# Antibody Fv variants against a SPOR domain-containing protein

The binder, an antibody Fv, covers a highly charged surface of a SPOR domain-containing protein from Alphaproteobacteria. This surface combines arginine-bearing strands with loops that carry acidic residues and a small hydrophobic patch. All structures and effects on binding described here come from computation, and none has been measured.

Target sequence: MTERRTERPLVIESIETPDGDRCVDIFRRADNTYGFEVYRRDLEDPSGWFPIGRHRFTNYESEDEARAAARQKIGWLP

Starting design: VH: EVQLVQSGAEVKKPGSSVKVSCKASGYSLTRSLMHWVRQAPGQSLEWIGYIEPKDSYTDYNQKFKNRATLTVDNPTNTAYMELSSLRSEDTAFYYCVNGLSVPRYWGQGTLVTVSS VL: DIQLTQSPSTLSASVGDRVTITCRASESLIEDGKNYLTWFQQKPGKAPKLLMYAADKLGSGVPSRFSGSGSGTEFTLTISSLQPDDFATYYCQQGYDARWSFGQGTKVEVK

Predicted complex (target, then binder):
């Protein structure tokens, strides 16, 4: 039995588009590494946010590094 | 009622390009991602890529990255897939498919035949 | 990218048989308790038709003789009593993220 995926990262900030159907989460993991991910939702579908990238698998040593990487890779991010 | 209606069958020569259209009706195509998938006759399904209609961000299967171009025209509610430098191995049915995780709505398919 | 492998590639069966098709993923497809695995049925000359989603949820209008199970990296599609309409090719698809992939297909044909 594997339990490794049960740890949830702490979302530090969720940056959402004005339209409300895309966001980027900046987060910190239990081991004090940082990451980000871009999400999409269909506003009429109650399923919620769906991760559309594979960014969440990359580790950063600081929140600032994760934010910089997110800005570099996500074109709509301010 | 959600419909994806694709342009008609095409016969192309090697080295040329093809552009397949996919018009959505019953919903705005900006509601979700538009994927493209192909299937050579008698073969399995092959994912080409997707486009995010709201900002035109694209991601491609590495196999097609330098030959496929996905675009959208939001005013006409139409998505496009262009494949360049065609070869006989590109003979296939091409489908537009709307969805995030689940391929929910499929176009009827467009047969592209590449022969000399 | 995530690879999906189906087995068997071809299956010969008779009406009334119990049919089981497997799909293995190179990476886990579960996140927050949801398995991002979809099954399709395709008949010659037609677009694929949604059969199961989220590994075990039946698509709209799909007969209850179809069921899905499995989690993480290994999934099965079961037809409890094969009907004449079920001779077709079946595909699994992963939508763990927007970079989809498909299994190579399992053709179910008349014995």
């Amino acid at each position: 039995m594997t339990e490794r995926r049960t740890e949830r990262p702490l979302v530090i900030e969720s940056i959402e588009t004005p339209d409300g159907d895309r966001c980027v989460d900046i987060f910190r993991r239990a081991d004090n590494t940082y990451g980000f991910e871009v999400y999409r939702r269909d506003l009429e579908d109650p399923s919620g946010w769906f991760p559309i990238g594979r960014h969440r698998f990359t580790n950063y040593e600081s929140e600032d590094e994760a934010r910089a990487a997110a800005r570099q890779k996500i074109g709509w991010l301010p | 009622e959600v419909q994806l209606v694709q342009s008609g069958a095409e016969v192309k020569k090697p080295g040329s390009s093809v552009k397949v259209s996919c018009k959505a009706s019953g919903y705005s195509l900006t509601r979700s991602l538009m994927h493209w998938v192909r299937q050579a006759p008698g073969q399995s399904l092959e994912w080409i890529g997707y486009i995010e209609p709201k900002d035109s961000y694209t991601d491609y299967n590495q196999k097609f990255k330098n030959r496929a171009t996905l675009t959208v025209d939001n005013p006409t509610n139409t998505a496009y897939m262009e494949l360049s430098s065609l070869r006989s191995e590109d003979t296939a049915f091409y489908y537009c498919v709307n969805g995030l995780s689940v391929p929910r709505y499929w176009g009827q398919g467009t047969l592209v035949t590449v022969s000399s | 990218d995530i690879q999906l492998t189906q087995s068997p590639s071809t299956l010969s069966a008779s009406v009334g048989d119990r049919v089981t098709i497997t799909c293995r993923a190179s990476e886990s497809l579960i996140e927050d308790g949801k398995n991002y695995l979809t099954w399709f049925q395709q008949k010659p000359g037609k677009a694929p038709k949604l059969l199961m989603y989220a590994a075990d949820k039946l698509g709209s209008g799909v007969p209850s003789r179809f069921s899905g199970s499995g989690s993480g990296t290994e999934f099965t599609l079961t037809i409890s009593s094969l009907q004449p309409d079920d001779f077709a090719t079946y595909y699994c698809q992963q939508g763990y993220d927007a970079r989809w992939s498909f299994g190579q297909g399992t053709k179910v044909e008349v014995k």

Binder residues carry the prefix H: (heavy chain) or L: (light chain), and target residues carry none. Numbering is sequential along each chain.

In the starting model, H:Glu52 and H:Asp55 form salt bridges with the strand residues Arg40 and Arg22. H:Lys54 pairs with Asp19 and Asp21, and H:Arg31 with Asp42 and Glu44. H:Leu100, H:Ser101 and L:Tyr36 gather around Phe50, while acidic light-chain residues meet Arg8, Arg54 and Arg56. Each candidate is made from the running best, initially this design, and compared with it.

(1) Mutating H:Tyr50 to Trp together with L:Ser28 to Ile is expected to enhance affinity. In CDR-H2, the tyrosine only grazes Ile52, whereas the larger indole packs against it. In CDR-L1, the serine has no persistent contact, while the isoleucine rests against Arg4 and hydrogen-bonds to it through the backbone. Elsewhere, H:Asp55 gains contact with Trp76, and the salt bridges from H:Arg31 to Asp42 and from L:Glu27 to Arg54 are lost. Added nonpolar packing plausibly explains the gain, although neither mutation can be credited alone. Both are carried forward in the new running best.

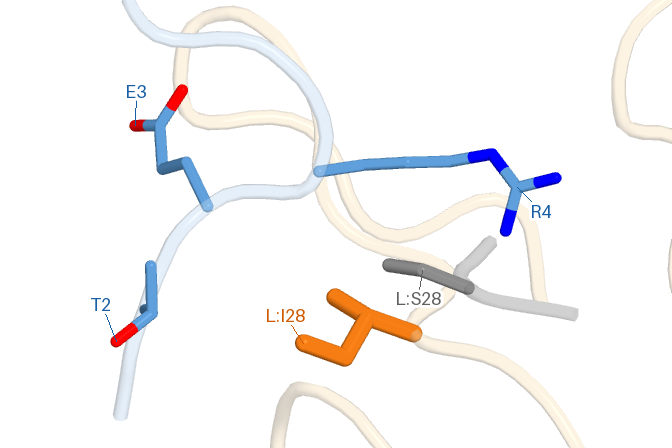
L:Ser28 to Ile is shown near Thr2, Glu3 and Arg4, with the old side chain in gray, the new one in orange and target residues in blue. Here and below, any dashes link polar atoms that lie close in one sampled model; the discussion ignores those that don't recur across predictions.

(2) With L:Gly95 to Asp, computed binding is essentially unchanged. This CDR-L3 glycine lies at the fringe of Phe50, and the aspartate makes no lasting contact with the target. The added charge appears to have no partner, and the mutation is not kept.

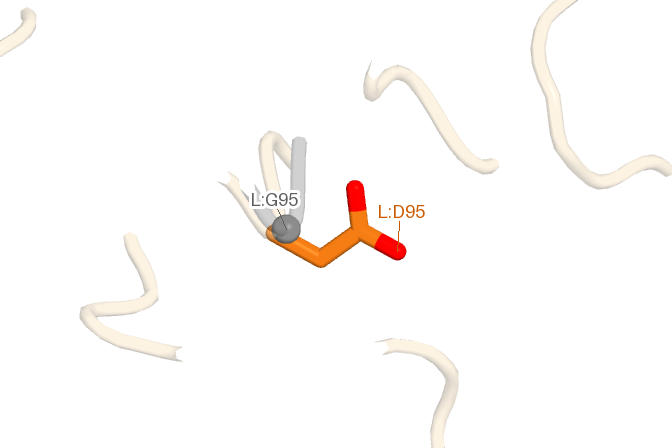
L:Gly95 to Asp is shown with no target residue near enough to be drawn.

(3) H:Lys54 to Glu is predicted to destabilize the complex. The CDR-H2 lysine forms salt bridges with Asp19 and Asp21 and packs against Asp21 and Arg22. Glutamate pairs with Arg22 instead, and the salt bridge from H:Arg31 to Glu44 also disappears. Placing a negative charge beside an acidic loop probably costs more than the new pairing returns. The lysine stays.

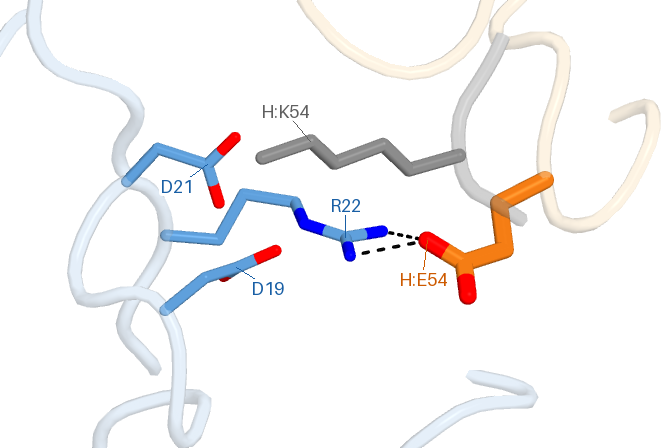
H:Lys54 to Glu is shown with Asp19, Asp21 and Arg22.

(4) Computed binding goes down when L:Asp97 is mutated to Gln. The aspartate in CDR-L3 lies near the like-charged Glu37, but it forms salt bridges with Arg54 and Arg56. The neutral glutamine only brushes these arginines, Pro51 and Ile52. The lost attraction seems to outweigh any relief from repulsion, and the running best is retained.

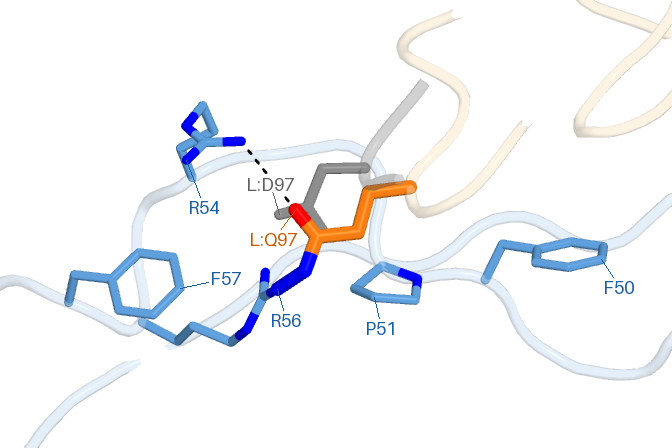
L:Asp97 to Gln is shown with Phe50, Pro51, Arg54, Arg56 and Phe57.

(5) Combining H:Glu52 to Asp with L:Tyr96 to Leu leaves predicted affinity about the same. In CDR-H2, the shorter aspartate keeps the salt bridge to Arg40 but gives up the packing of glutamate against Arg22 and Arg40. In CDR-L3, leucine still rests on Arg4 but, lacking a hydroxyl, loses the tyrosine's hydrogen bonds to Arg4 and Arg56. This candidate alone cannot distinguish neutral mutations from opposing ones, and it is not adopted.

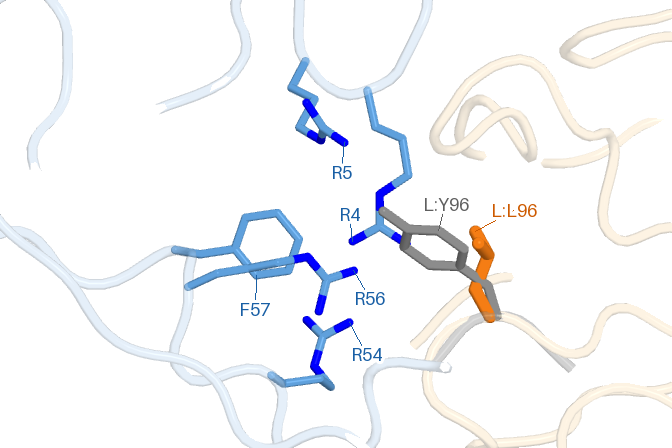
L:Tyr96 to Leu is shown with Arg4, Arg5, Arg54, Arg56 and Phe57.

(6) H:Leu100 to Phe has no clear effect on the predicted stability of the complex. The CDR-H3 leucine packs against Arg40, Arg41, Asp42 and Phe50, and phenylalanine preserves this packing except at Asp42. H:Arg31 regains its salt bridge to Asp42, while H:Asp55 loses contact with Trp76. The site appears to accept either hydrophobic side chain, and leucine remains.

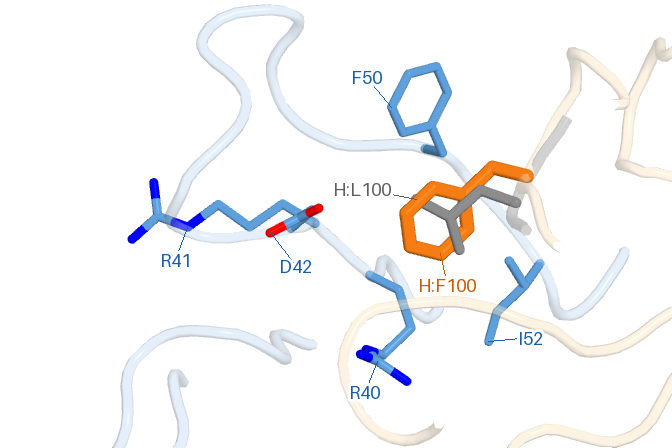
H:Leu100 to Phe is shown with Arg40, Arg41, Asp42, Phe50 and Ile52.

(7) L:Ala98 to Arg is expected to reduce affinity sharply. The small CDR-L3 alanine sits lightly against Phe50, Pro51 and Ile52. Arginine packs on Phe50 and Pro51 and hydrogen-bonds to the Pro51 backbone, but it brings a positive charge close to Arg56. Several CDR-H2 contacts also rearrange. Repulsion and added bulk are the likely penalties, despite the closer local contact, and the candidate is discarded.

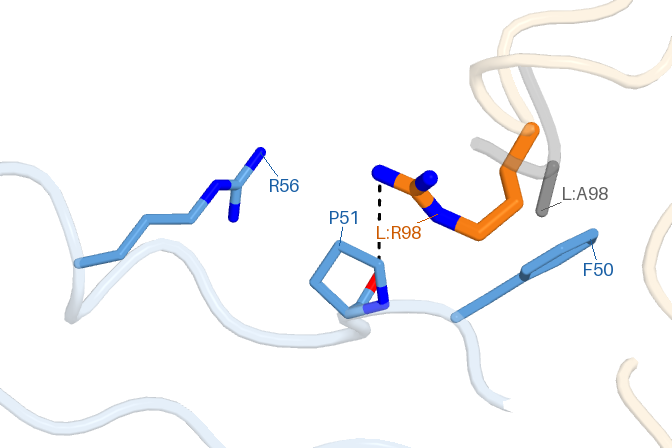
L:Ala98 to Arg is shown with Phe50, Pro51 and Arg56, with the old binder laid onto the new pose.

(8) For L:Asp97 to Glu, computed binding holds roughly level. Glutamate keeps the salt bridges to Arg54 and Arg56, remains near Glu37, and packs on Pro51 in place of Arg54. Together with the glutamine result, this suggests that negative charge matters more here than side-chain length. The running best keeps its aspartate.

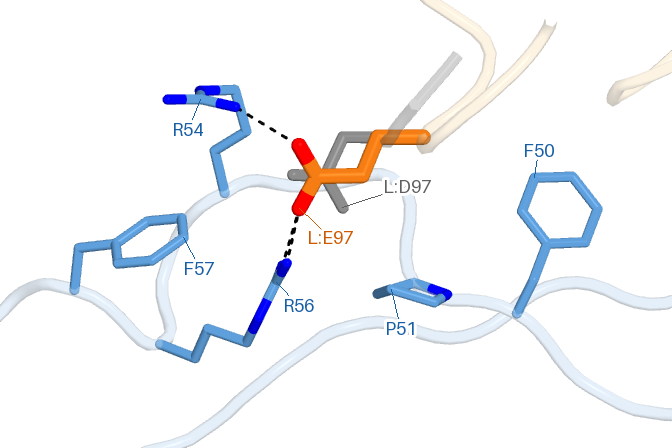
L:Asp97 to Glu is shown with Phe50, Pro51, Arg54, Arg56 and Phe57.

(9) H:Glu52 to Asp, on its own, is predicted to stabilize the complex. The salt bridge to Arg40 persists, while this residue's packing against Arg22 and Arg40 is lost, as is the contact of H:Asp55 with Trp76. CDR-H3 now engages Asp45, through packing by H:Leu100 and hydrogen bonds from H:Ser101. The shorter acid may let the heavy chain settle more favorably against that loop. The result also suggests that L:Tyr96 to Leu offset a benefit in candidate 5. This candidate becomes the running best.

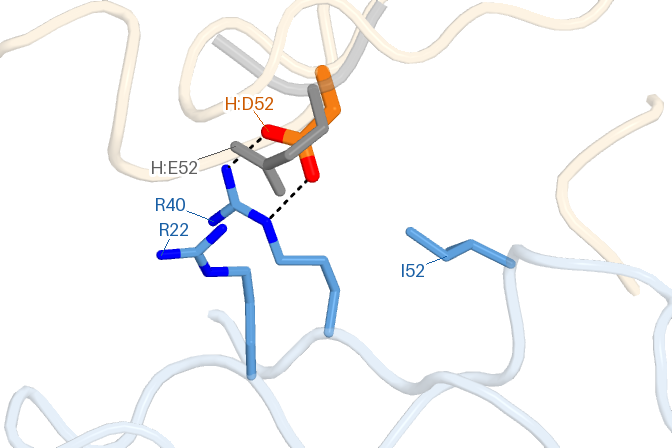
H:Glu52 to Asp is shown with the target's Arg22, Arg40 and Ile52.

(10) Mutating H:Asp52 to Asn makes computed binding go down steeply. Asparagine is nearly the same size but uncharged, so the salt bridge to Arg40 becomes a hydrogen bond. The CDR-H3 contacts with Asp45 vanish, and new light-chain contacts with Arg56 and Phe50 do not compensate. The comparison points to the charge as the important feature, and aspartate is retained.

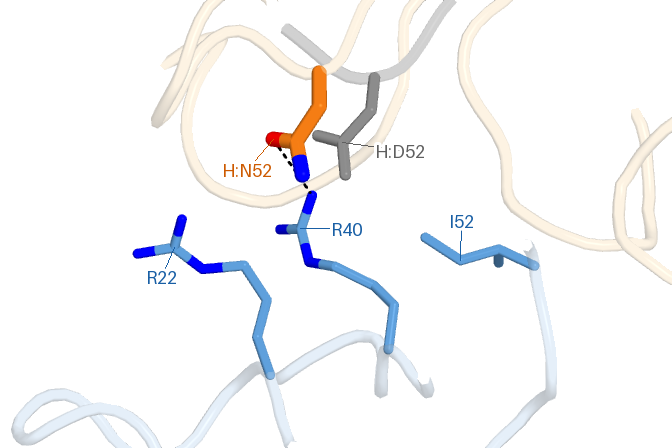
H:Asp52 to Asn is shown with the target's Arg22, Arg40 and Ile52.

(11) H:Asp52 to Phe, paired with L:Arg99 to Phe, is predicted to destabilize the complex severely. The heavy-chain phenylalanine lies against Arg22 and Arg40 but cannot form a salt bridge. In CDR-L3, the other replaces an arginine that packs on Arg54 despite their like charges, and it contacts Gly53 and Arg54. The binder shifts on the target, and the hydrogen bonds from H:Thr30 to Arg40 and from H:Ser32 to Asp42 are lost. Removing the acid is a likely cause, given candidate 10, but the effects cannot be separated. Neither mutation is kept.

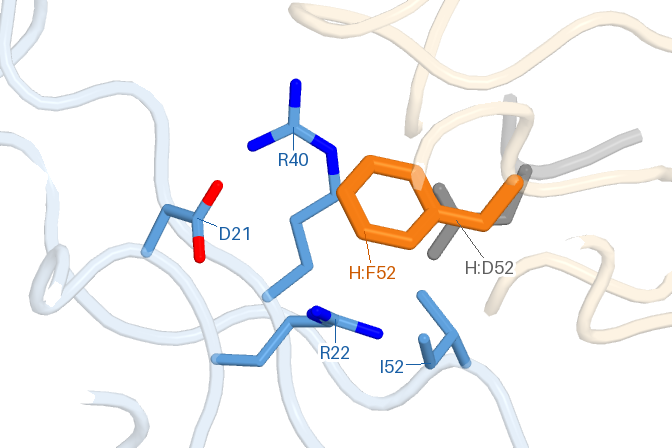
H:Asp52 to Phe is shown with the target's Asp21, Arg22, Arg40 and Ile52.

(12) A large reduction in affinity is expected from H:Asp55 to Met combined with L:Glu31 to Tyr. In CDR-H2, methionine trades the salt bridge with Arg22 for packing against Arg22 and Trp76. In CDR-L1, tyrosine makes only glancing contact with Arg5, with which the glutamate forms a salt bridge. H:Asp52 picks up a pairing with Arg22, but this does not rescue the candidate. The loss of acidic partners for these arginines is a plausible cause, although each mutation's share is unknown. The running best stands.

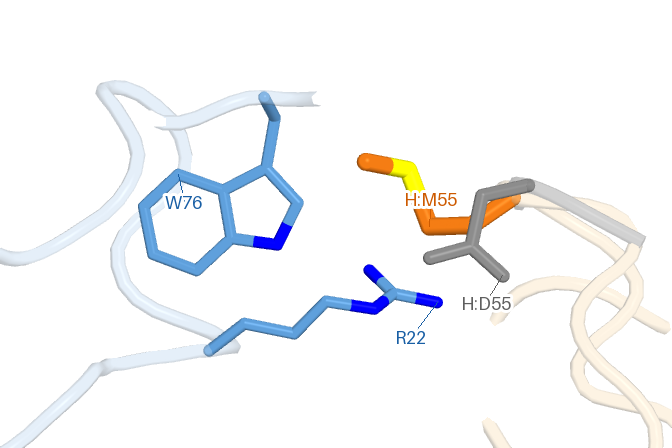
H:Asp55 to Met is shown with Arg22 and Trp76.

(13) With H:Asp52 to Val, computed binding goes down substantially. Valine packs against Arg22 and offers Arg40 no counter-charge. H:Ser32 also loses its hydrogen bond to Asp42, and H:Leu100 its packing on Arg41. A compact nonpolar residue thus appears no better a substitute for the acid than a neutral polar one, and the mutation is dropped.

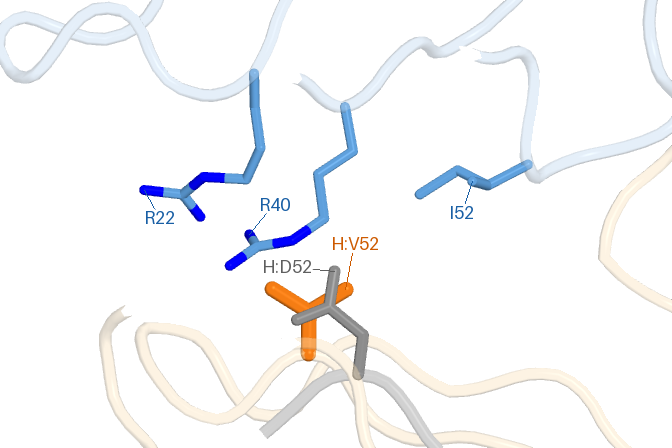
H:Asp52 to Val is shown with the target's Arg22, Arg40 and Ile52.

(14) H:Tyr57 to Leu is expected to reduce affinity. This CDR-H2 tyrosine only skims Gly53 and His55, and leucine is similarly loose against Ile52 and Lys73, so the local contacts do not explain the result. The effect may be indirect, since H:Leu100 loses packing on Arg41 and Asp45, and H:Ser101 loses its backbone hydrogen bond to Asp45. Tyrosine is kept.

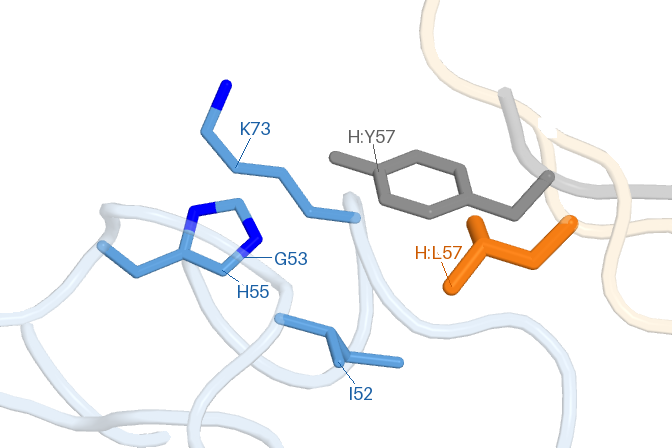
H:Tyr57 to Leu is shown with Ile52, Gly53, His55 and Lys73.

(15) Computed binding goes up with L:Ile30 to Ser. Neither side chain at this CDR-L1 position makes sustained contact with the target, so the contacts leave the gain unexplained. A small polar residue might suit the loop's conformation or solvent exposure better. The mutation is carried forward.

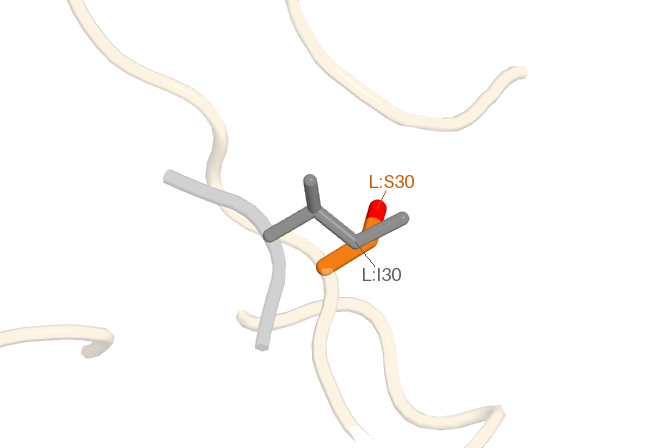
L:Ile30 to Ser is shown with no target residue within drawing range.

Candidate 15 is the best design overall, and its predicted binding is far stronger than that of the starting design. It carries H:Tyr50 to Trp, H:Glu52 to Asp, L:Ser28 to Ile and L:Ile30 to Ser.

Final design: VH: EVQLVQSGAEVKKPGSSVKVSCKASGYSLTRSLMHWVRQAPGQSLEWIGWIDPKDSYTDYNQKFKNRATLTVDNPTNTAYMELSSLRSEDTAFYYCVNGLSVPRYWGQGTLVTVSS VL: DIQLTQSPSTLSASVGDRVTITCRASEILSEDGKNYLTWFQQKPGKAPKLLMYAADKLGSGVPSRFSGSGSGTEFTLTISSLQPDDFATYYCQQGYDARWSFGQGTKVEVK

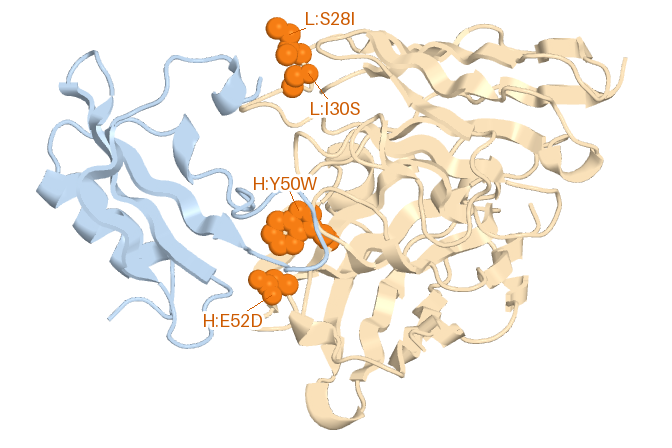
The whole final complex is shown with the target in pale blue, the binder in pale orange and the side chains that differ from the start as orange spheres.

The final interface is modelled with confidence. CDR-H3 runs along the loop containing Glu44, Asp45 and Pro46, with hydrogen bonds from H:Ser101, H:Val102, H:Arg104 and H:Tyr105. H:Tyr57 now hydrogen-bonds to the backbone of Lys73 and Gly75, while L:Ile28 no longer shows a steady contact.

Against this target, the predictions favor matched charges around a modest hydrophobic patch. Arg40 is best served by an acid at H:52, with aspartate preferred to glutamate. Asp19 and Asp21 call for a positive residue such as H:Lys54, and Arg54 and Arg56 for either acid at L:97. Leucine or phenylalanine at H:100 covers Phe50, and H:Trp50 packs on Ile52, although its benefit is seen only together with L:Ile28. The predictions also favor tyrosine at H:57, alanine at L:98 and serine at L:30, with less direct support for keeping L:Tyr96, H:Asp55 and L:Glu31. They disfavor reversing the charge at H:54, placing a bulky positive residue near Arg56, and exchanging salt bridges to the target's arginines for neutral hydrogen bonds or packing.